A methionine at the very start of the target chain lay within the binding site, alongside β-strand surface and several charged loops. The target was a DUF736 family protein, possibly a single domain of it, and the binder was a nanobody (VHH).

Target sequence: MSQIGSFTLSNDGTYTGTIKTLAIDAKARLVPSDPAATSDKAPDLRVIVSGVEIGAAWRRTSKEDRTYHSAKLDDPSFSAPIYANLFEGDDGKYALIWSR

Starting nanobody: QVQLQESGGGLVQPGGSLRLSCAASGSSIRILIMGWYRQAPGKQRELVAAITDDGVANYADSVKGRFTISRDNAKNTVYLQMNSLKPEDTAVYYCTAISYSGFKSYWGQGTQVTVSS

Folding the sequences together gives this model.
């Protein structure tokens, strides 16, 4: 696993930061989904990279009762979807960590 | 700072098993992820397996079904049970950790695993 992104959280629930891999080096936002368009499988966050929605994230609760997000990024330029988790660190900053 | 100490490497015949261990010591830094990378001569270092403090594990495709990663949070220790070993598994295995504090990465010195008849 490796860190592919760094984010800060605003009061409106938006995560703002960057994603950096060998293929991506861009500003990114994880934006709360529209509550009015809900279903039981709807994502909690939309992933916007350079103004383009390329993914989604779902909130999870760990065994230690900590919230994190499971994210999927998929774009026609990728050879396969990117799966990563968004974790909160001790300083209140967030890291997007590639899982597969 | 966090210091990682690996053990359990060695020489084993094909089809055999080994269990690697890695203990993290140092300050009271909380560790988010512990895992294993390996590097064979002339090859790039590759992820083998990693596990979060919540027990969520990820494996390289080449080891799925043969290797099992586990973690004892109370001891800050990660284990890699390696079964059905193949000559292709021959490498130096490096323990790694990512802390909650700044998401800093830590690396062990590596332990040699050799699979040969």
């Amino acid at each position: 696993m490796s860190q592919i992104g760094s984010f800060t959280l605003s009061n409106d629930g938006t995560y703002t930061g960057t994603i950096k891999t060998l293929a991506i080096d861009a500003k990114a936002r994880l934006v709360p989904s529209d509550p009015a368009a809900t279903s039981d499988k709807a994502p909690d966050l939309r992933v916007i990279v350079s103004g383009v929605e390329i993914g989604a994230a779902w909130r999870r609760t760990s065994k230690e009762d900590r919230t994190y997000h499971s994210a999927k990024l998929d774009d026609p330029s990728f050879s396969a979807p990117i799966y990563a988790n968004l974790f909160e660190g001790d300083d209140g900053k967030y890291a997007l960590i590639w899982s597969r | 700072q966090v210091q990682l100490q690996e053990s359990g490497g060695g020489l084993v015949q094909p089809g055999g098993s080994l269990r690697l261990s890695c203990a993290a010591s140092g300050s009271s830094i909380r560790i988010l992820i512990m895992g294993w990378y390996r590097q064979a001569p002339g090859k790039q270092r590759e992820l083998v397996a990693a596990i979060t403090d919540d027990g969520v594990a990820n494996y390289a495709d080449s080891v799925k079904g043969r290797f099992t990663i586990s973690r004892d949070n109370a001891k800050n220790t990660v284990y890699l049970q390696m079964n059905s070993l193949k000559p292709e598994d021959t490498a130096v295995y490096y323990c790694t950790a990512i802390s909650y504090s700044g998401f800093k990465s830590y690396w062990g010195q590596g332990t040699q695993v050799t699979v040969s008849s």

All structures and binding changes here were computed predictions, not observations. Numbering is sequential along each chain, not by an antibody scheme, and residues belong to the binder unless assigned to the target. Each variant was built on the working design, initially the starting nanobody, and replaced it only if predicted to bind better.

## Variant 1: V56D

V56, in CDR2, only grazed target M1 and Y68. On this prediction, V56D would make binding much weaker. The variant could not be placed reliably on the target. Valine's light contacts did not explain so large a loss.

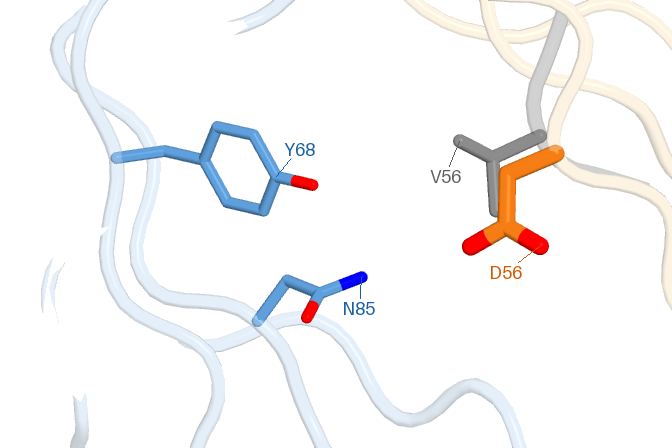
V56D near target Y68 and N85, with the old side chain gray, the new one orange and target residues blue. Here and below, any dashes link polar atoms that lie close in one sampled model; some don't hold up in repeat predictions, and the text doesn't count them.

## Variant 2: R30F+L32I+D53T+N58S

In CDR1, R30 formed a salt bridge with target D90 while lying near the like-charged target R66, and L32 rested against target F87. In CDR2, D53 brushed target R66 and N58 hydrogen-bonded to the backbone of target S99. In summary, the set was a large predicted setback. No dependable binding mode emerged, and no single mutation could be blamed.

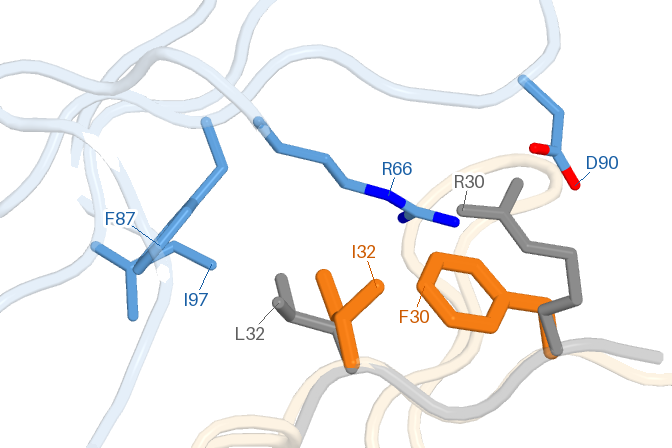
R30F and L32I overlaid on the working design's pose, with target R66, F87 and D90.

## Variant 3: L32K+D54V+V56R+Y100F

L32 touched target F87, and V56 grazed target M1 and Y68. D54 in CDR2 lay against target S62 and K63, hydrogen-bonding to the latter's backbone. Y100 in CDR3 leaned on and hydrogen-bonded to target R66, and shared a backbone hydrogen bond with target D90. These mutations were expected to weaken the complex greatly. Its geometry was uncertain, perhaps because polar groups were removed while charges arrived beside hydrophobic residues.

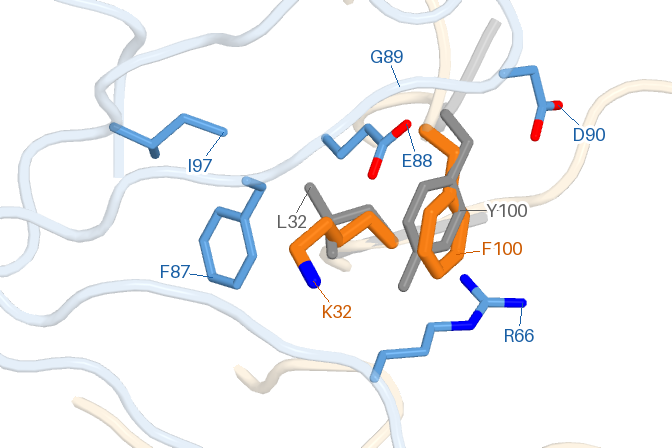
Y100F and L32K overlaid on the working design's pose, with target R66, F87 and D90.

## Variant 4: F103K

F103, in CDR3, nestled against target F87, G89, Y94 and A95. Carrying F103K, the binder formed a far weaker predicted interaction than the working design. No reliable pose was found. A flexible, charged lysine was probably a poor substitute for a flat ring on this largely nonpolar patch.

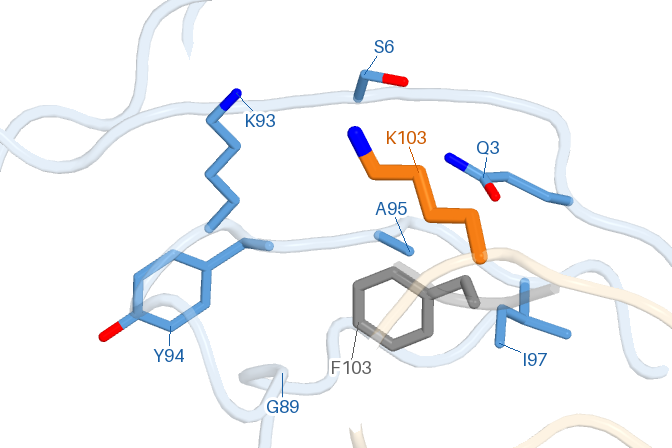
F103K overlaid on the working design's pose, with target Y94, A95 and I97.

## Variant 5: D54H

D54 touched target S62 and K63 and hydrogen-bonded to the K63 backbone. When introduced into this binder, D54H impaired predicted binding. Histidine contacted target S62, Y68 and F87, while T52 gained contact with target M1 and N58 with target S99. The bond to target K63 was gone, however, and the added packing apparently did not repay it.

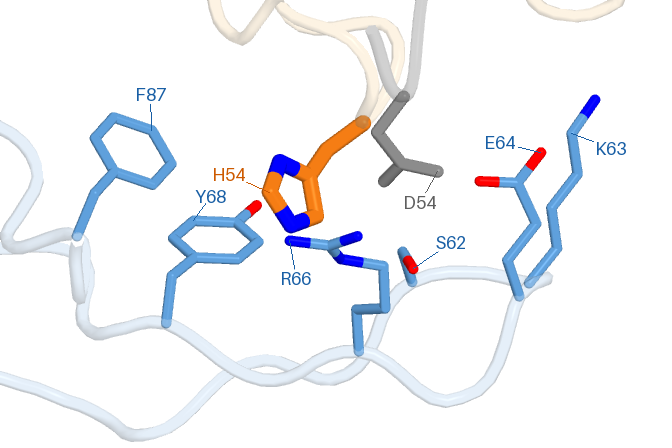
D54H with target S62, K63, Y68 and F87.

## Variant 6: T52S

T52, in CDR2, made only glancing contact with target F87. Predicted affinity with T52S was severely compromised. The binder had no well-defined position on the target. The contacts did not explain why losing a methyl group mattered so much, though an effect on loop shape was possible.

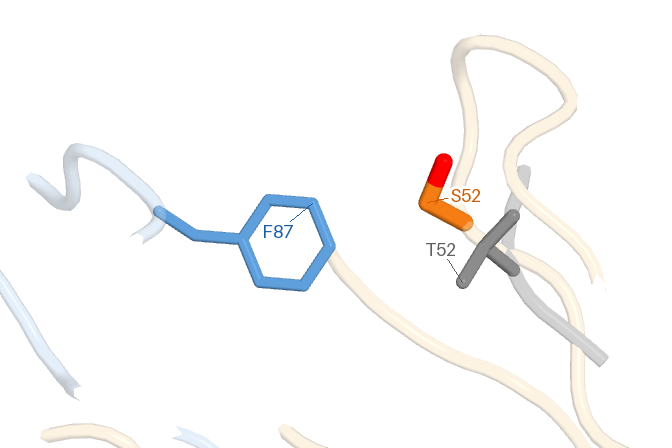
T52S beside target F87.

## Variant 7: Y100M

Y100 lay against target R66, hydrogen-bonded to it, and paired its backbone with that of target D90. On this prediction, Y100M would make binding weaker. Methionine kept the backbone bond and rested on target D90, and I98 gained contact with target I97. But the contacts with target R66 vanished, as did D54's bond to target K63. An aromatic ring probably suited the arginine's flat, charged group better.

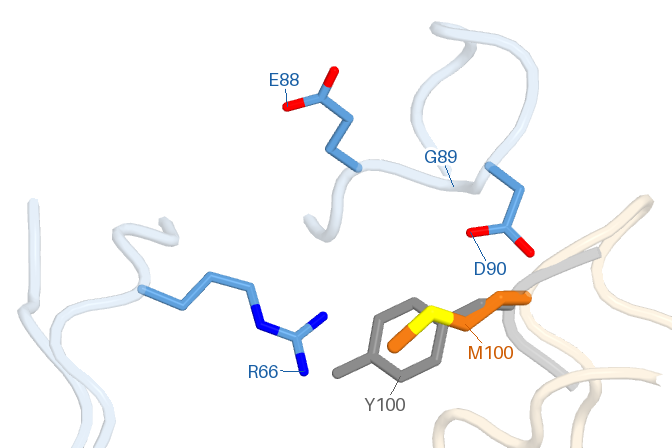
Y100M with target R66, G89 and D90.

## Variant 8: R30N+A50V+D54Y+F103M

R30 paired with target D90, A50 in CDR2 touched target M1, D54 bonded to the target K63 backbone, and F103 covered the patch around target F87. Overall, the combination was a major predicted setback. The model offered no trustworthy arrangement. Changing D54 or F103 alone had already proved costly, so either could have contributed.

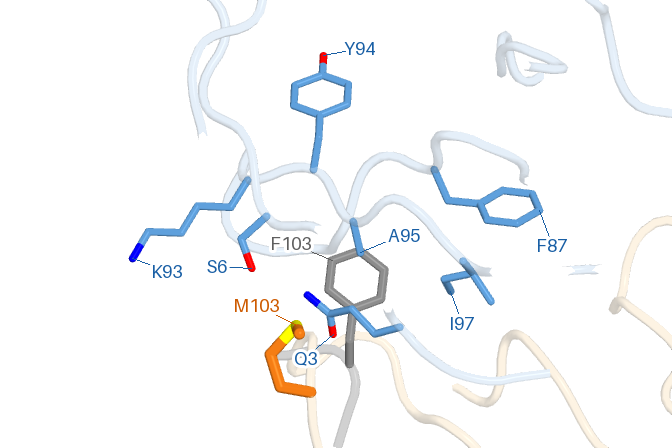
F103M overlaid on the working design's pose, with target F87, Y94 and A95.

## Variant 9: R30I+D54G+N58D+F103M

R30 supplied the salt bridge to target D90, D54 and N58 bonded to the backbone at target K63 and S99, and F103 sat against target F87 and Y94. This set was expected to weaken the complex sharply. Placement was unreliable, plausibly because contacts in all three CDRs were disturbed together.

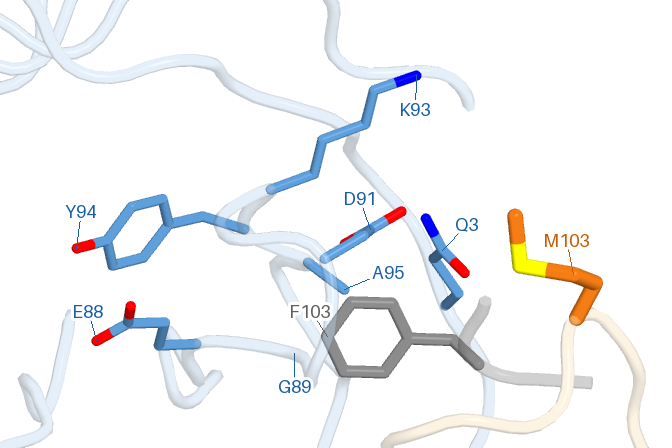
F103M overlaid on the working design's pose, with target G89, Y94 and A95.

## Variant 10: L32Y+D54S+N58Q+F103L

L32 and F103 both contacted target F87, while D54 and N58 held the backbone at target K63 and S99. With these mutations, the modelled interaction was much weaker than the working design's. No clear pose resulted. Reshaping two side chains around target F87 may have spoiled the fit, though neither change was isolated here.

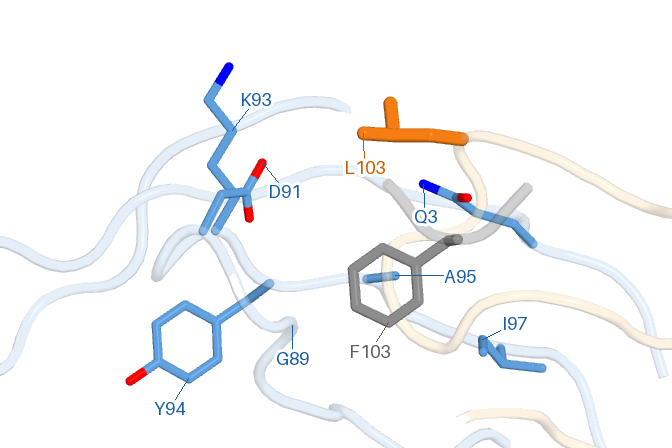
F103L overlaid on the working design's pose, with target G89, Y94 and A95.

## Variant 11: A50M+V56L+I98P+F103E

A50 rested on target M1, which V56 and the CDR3 residue I98 only skimmed, and F103 occupied the patch around target F87. Introduced together, these mutations badly impaired predicted binding. The complex was poorly defined. A charge on the nonpolar patch, crowding near target M1 and a proline constraining CDR3 were all possible causes.

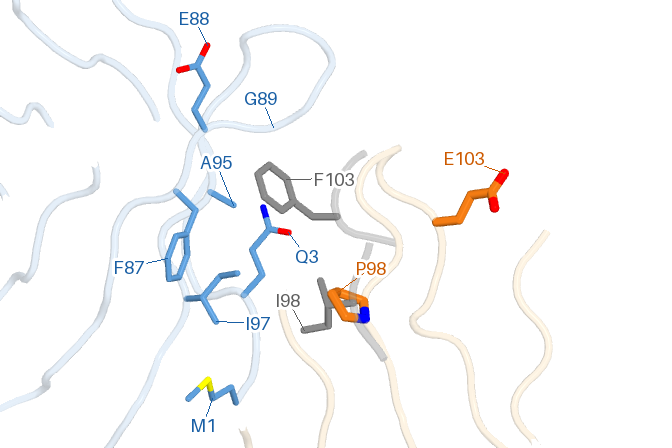
F103E and I98P overlaid on the working design's pose, with target M1, F87 and A95.

## Variant 12: D54Q

D54 sat against the target's S62–K63 turn and bonded to its backbone. Predicted affinity with D54Q was compromised. Glutamine touched target S62 and Y68 but, like histidine, missed the bond to target K63. Aspartate's short reach and negative charge probably suited that backbone better.

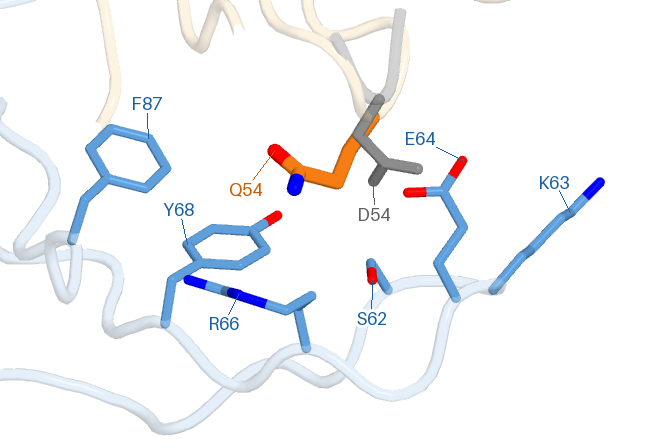
D54Q with target S62, K63 and Y68.

## Variant 13: L32F+T52F+D54E+V56Y

L32 contacted target F87 and T52 grazed it, D54 bonded to the target K63 backbone, and V56 brushed target M1 and Y68. On this prediction, the set would make binding far weaker. The binder could not be positioned with confidence. Every replacement was larger than the original, so crowding was a reasonable guess.

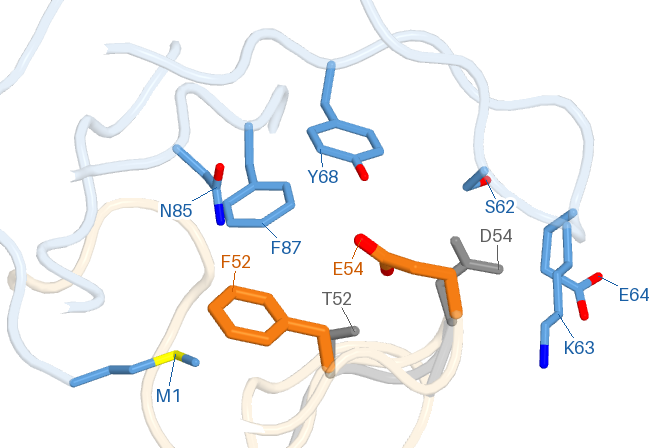
D54E and T52F overlaid on the working design's pose, with target S62, K63 and F87.

## Variant 14: F103Y

The F103 ring lay against target F87, G89, Y94 and A95. In short, F103Y was a large predicted setback. There was no reliable pose to inspect. Tyrosine adds only a hydroxyl, which suggested that the patch had little room for it or no partner to bond with it.

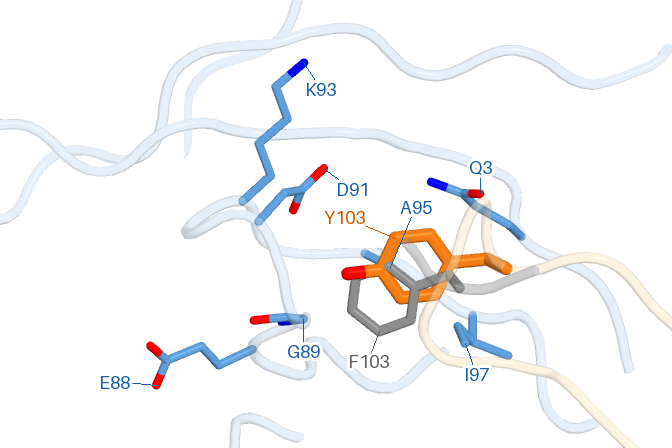
F103Y with target G89, K93, A95 and I97.

## Variant 15: I29L+R30P+T52N+N58E

I29 in CDR1 had no steady target contact. R30 paired with target D90 near target R66, T52 grazed target F87, and N58 bonded to the target S99 backbone. These mutations were expected to strengthen the complex, and the variant became the working design.

E58 hydrogen-bonded to the backbones of target M1 and R100 and lay against target M1, S99 and R100, bridging the two ends of the chain. L29 still made no steady contact. P30 only brushed target R66 and D90, giving up both the salt bridge and the like-charge pairing, and N52 lightly touched target M1, N85 and F87.

Elsewhere, framework L47 gained contact with target R100, D53 with target E64, and D54 with target Y68. Framework Y37 and A50 lost their contacts with target M1. Glutamate's reach and charge offered a plausible explanation for the gain, but no variant isolated it.

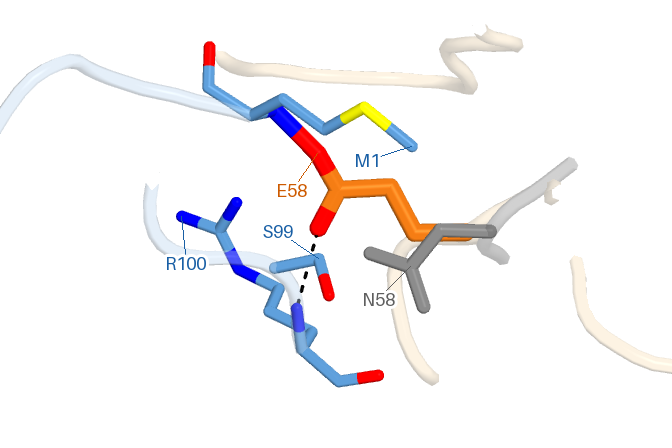
N58E with target M1, S99 and R100.

## Variant 16: V56D

In the new working design, V56 just grazed target M1. Carrying V56D, the binder formed a stronger predicted interaction, and this variant became the working design. D56 lightly touched target M1, Y68 and N85, too little to explain the gain. The same mutation had been very damaging in variant 1, so its effect apparently depended on the intervening mutations, perhaps the nearby N52 and E58.

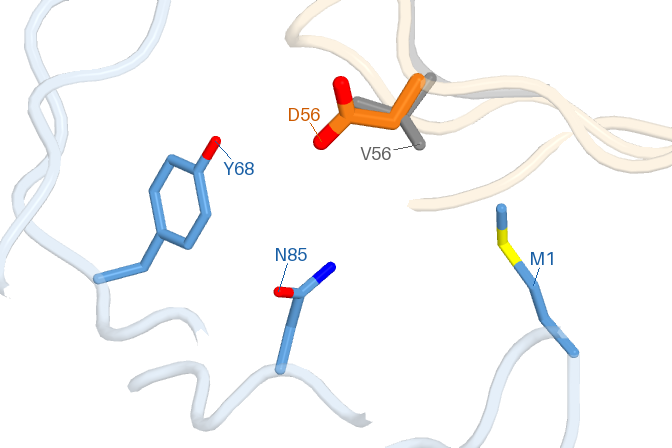
V56D with target M1, Y68 and N85.

## Variant 17: P30R+D56I+E58D+S105E

P30 brushed target R66 and D90, and D56 brushed target M1, Y68 and N85. E58 bonded to the backbones of target M1 and R100 and now also formed a salt bridge with the latter. S105 in CDR3 had no steady contact. Introduced together, these mutations impaired predicted binding.

R30 regained its salt bridge to target D90, along with its closeness to target R66. I56 no longer reached target N85, and E105 made no steady contact. The shorter D58 kept the backbone bonds but lost the salt bridge. That loss or the removal of D56 may have contributed.

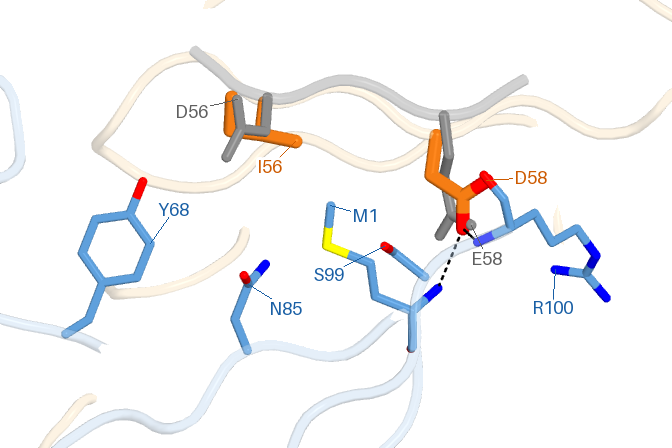
E58D and D56I with target M1, Y68 and R100.

## Variant 18: F103L

F103 still lay against target F87, G89, Y94 and A95. Predicted affinity with F103L was severely compromised. No dependable pose remained. Leucine is hydrophobic but smaller and branched, so the patch seemed to require phenylalanine's shape as well as its nonpolar character.

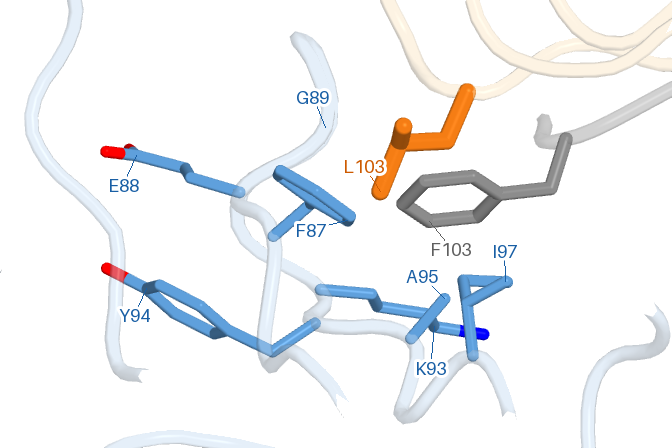
F103L with target F87, G89, Y94 and A95.

## The resulting design

Variant 16 was the best overall, carrying I29L+R30P+T52N+V56D+N58E. It was predicted to bind far better than the starting nanobody, with a confidently modelled interface.

Final sequence: QVQLQESGGGLVQPGGSLRLSCAASGSSLPILIMGWYRQAPGKQRELVAAINDDGDAEYADSVKGRFTISRDNAKNTVYLQMNSLKPEDTAVYYCTAISYSGFKSYWGQGTQVTVSS

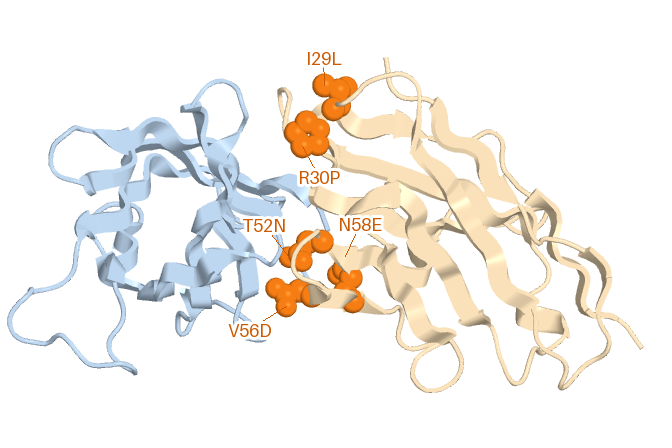
The whole final complex, with the target pale blue, the binder pale orange and side chains that differ from the start as orange spheres.

## What the target wanted

The predictions favored a hydrophobic center, with F103 on target F87, G89, Y94 and A95, L32 on target F87, and I33 on target M1 and I97. Lysine, tyrosine and leucine at 103 each caused a large predicted loss on their own.

Around that center, they favored a short acidic residue at 54, bonding to target Y68 and the K63 backbone, and tyrosine at 100, lying on target R66 with its backbone bonded to target D90. The best design also had E58 linking target M1 and R100, L47 against target R100, and D53 and framework N73 at target E64. Contacts with the chain ends could differ if the target is part of a longer protein.

The predictions argued against replacing F103, D54 or Y100, and against treating light contacts as free to change: T52S was very costly, and D56 helped only once other mutations were in place. The salt bridge from position 30 to target D90, by contrast, appeared dispensable.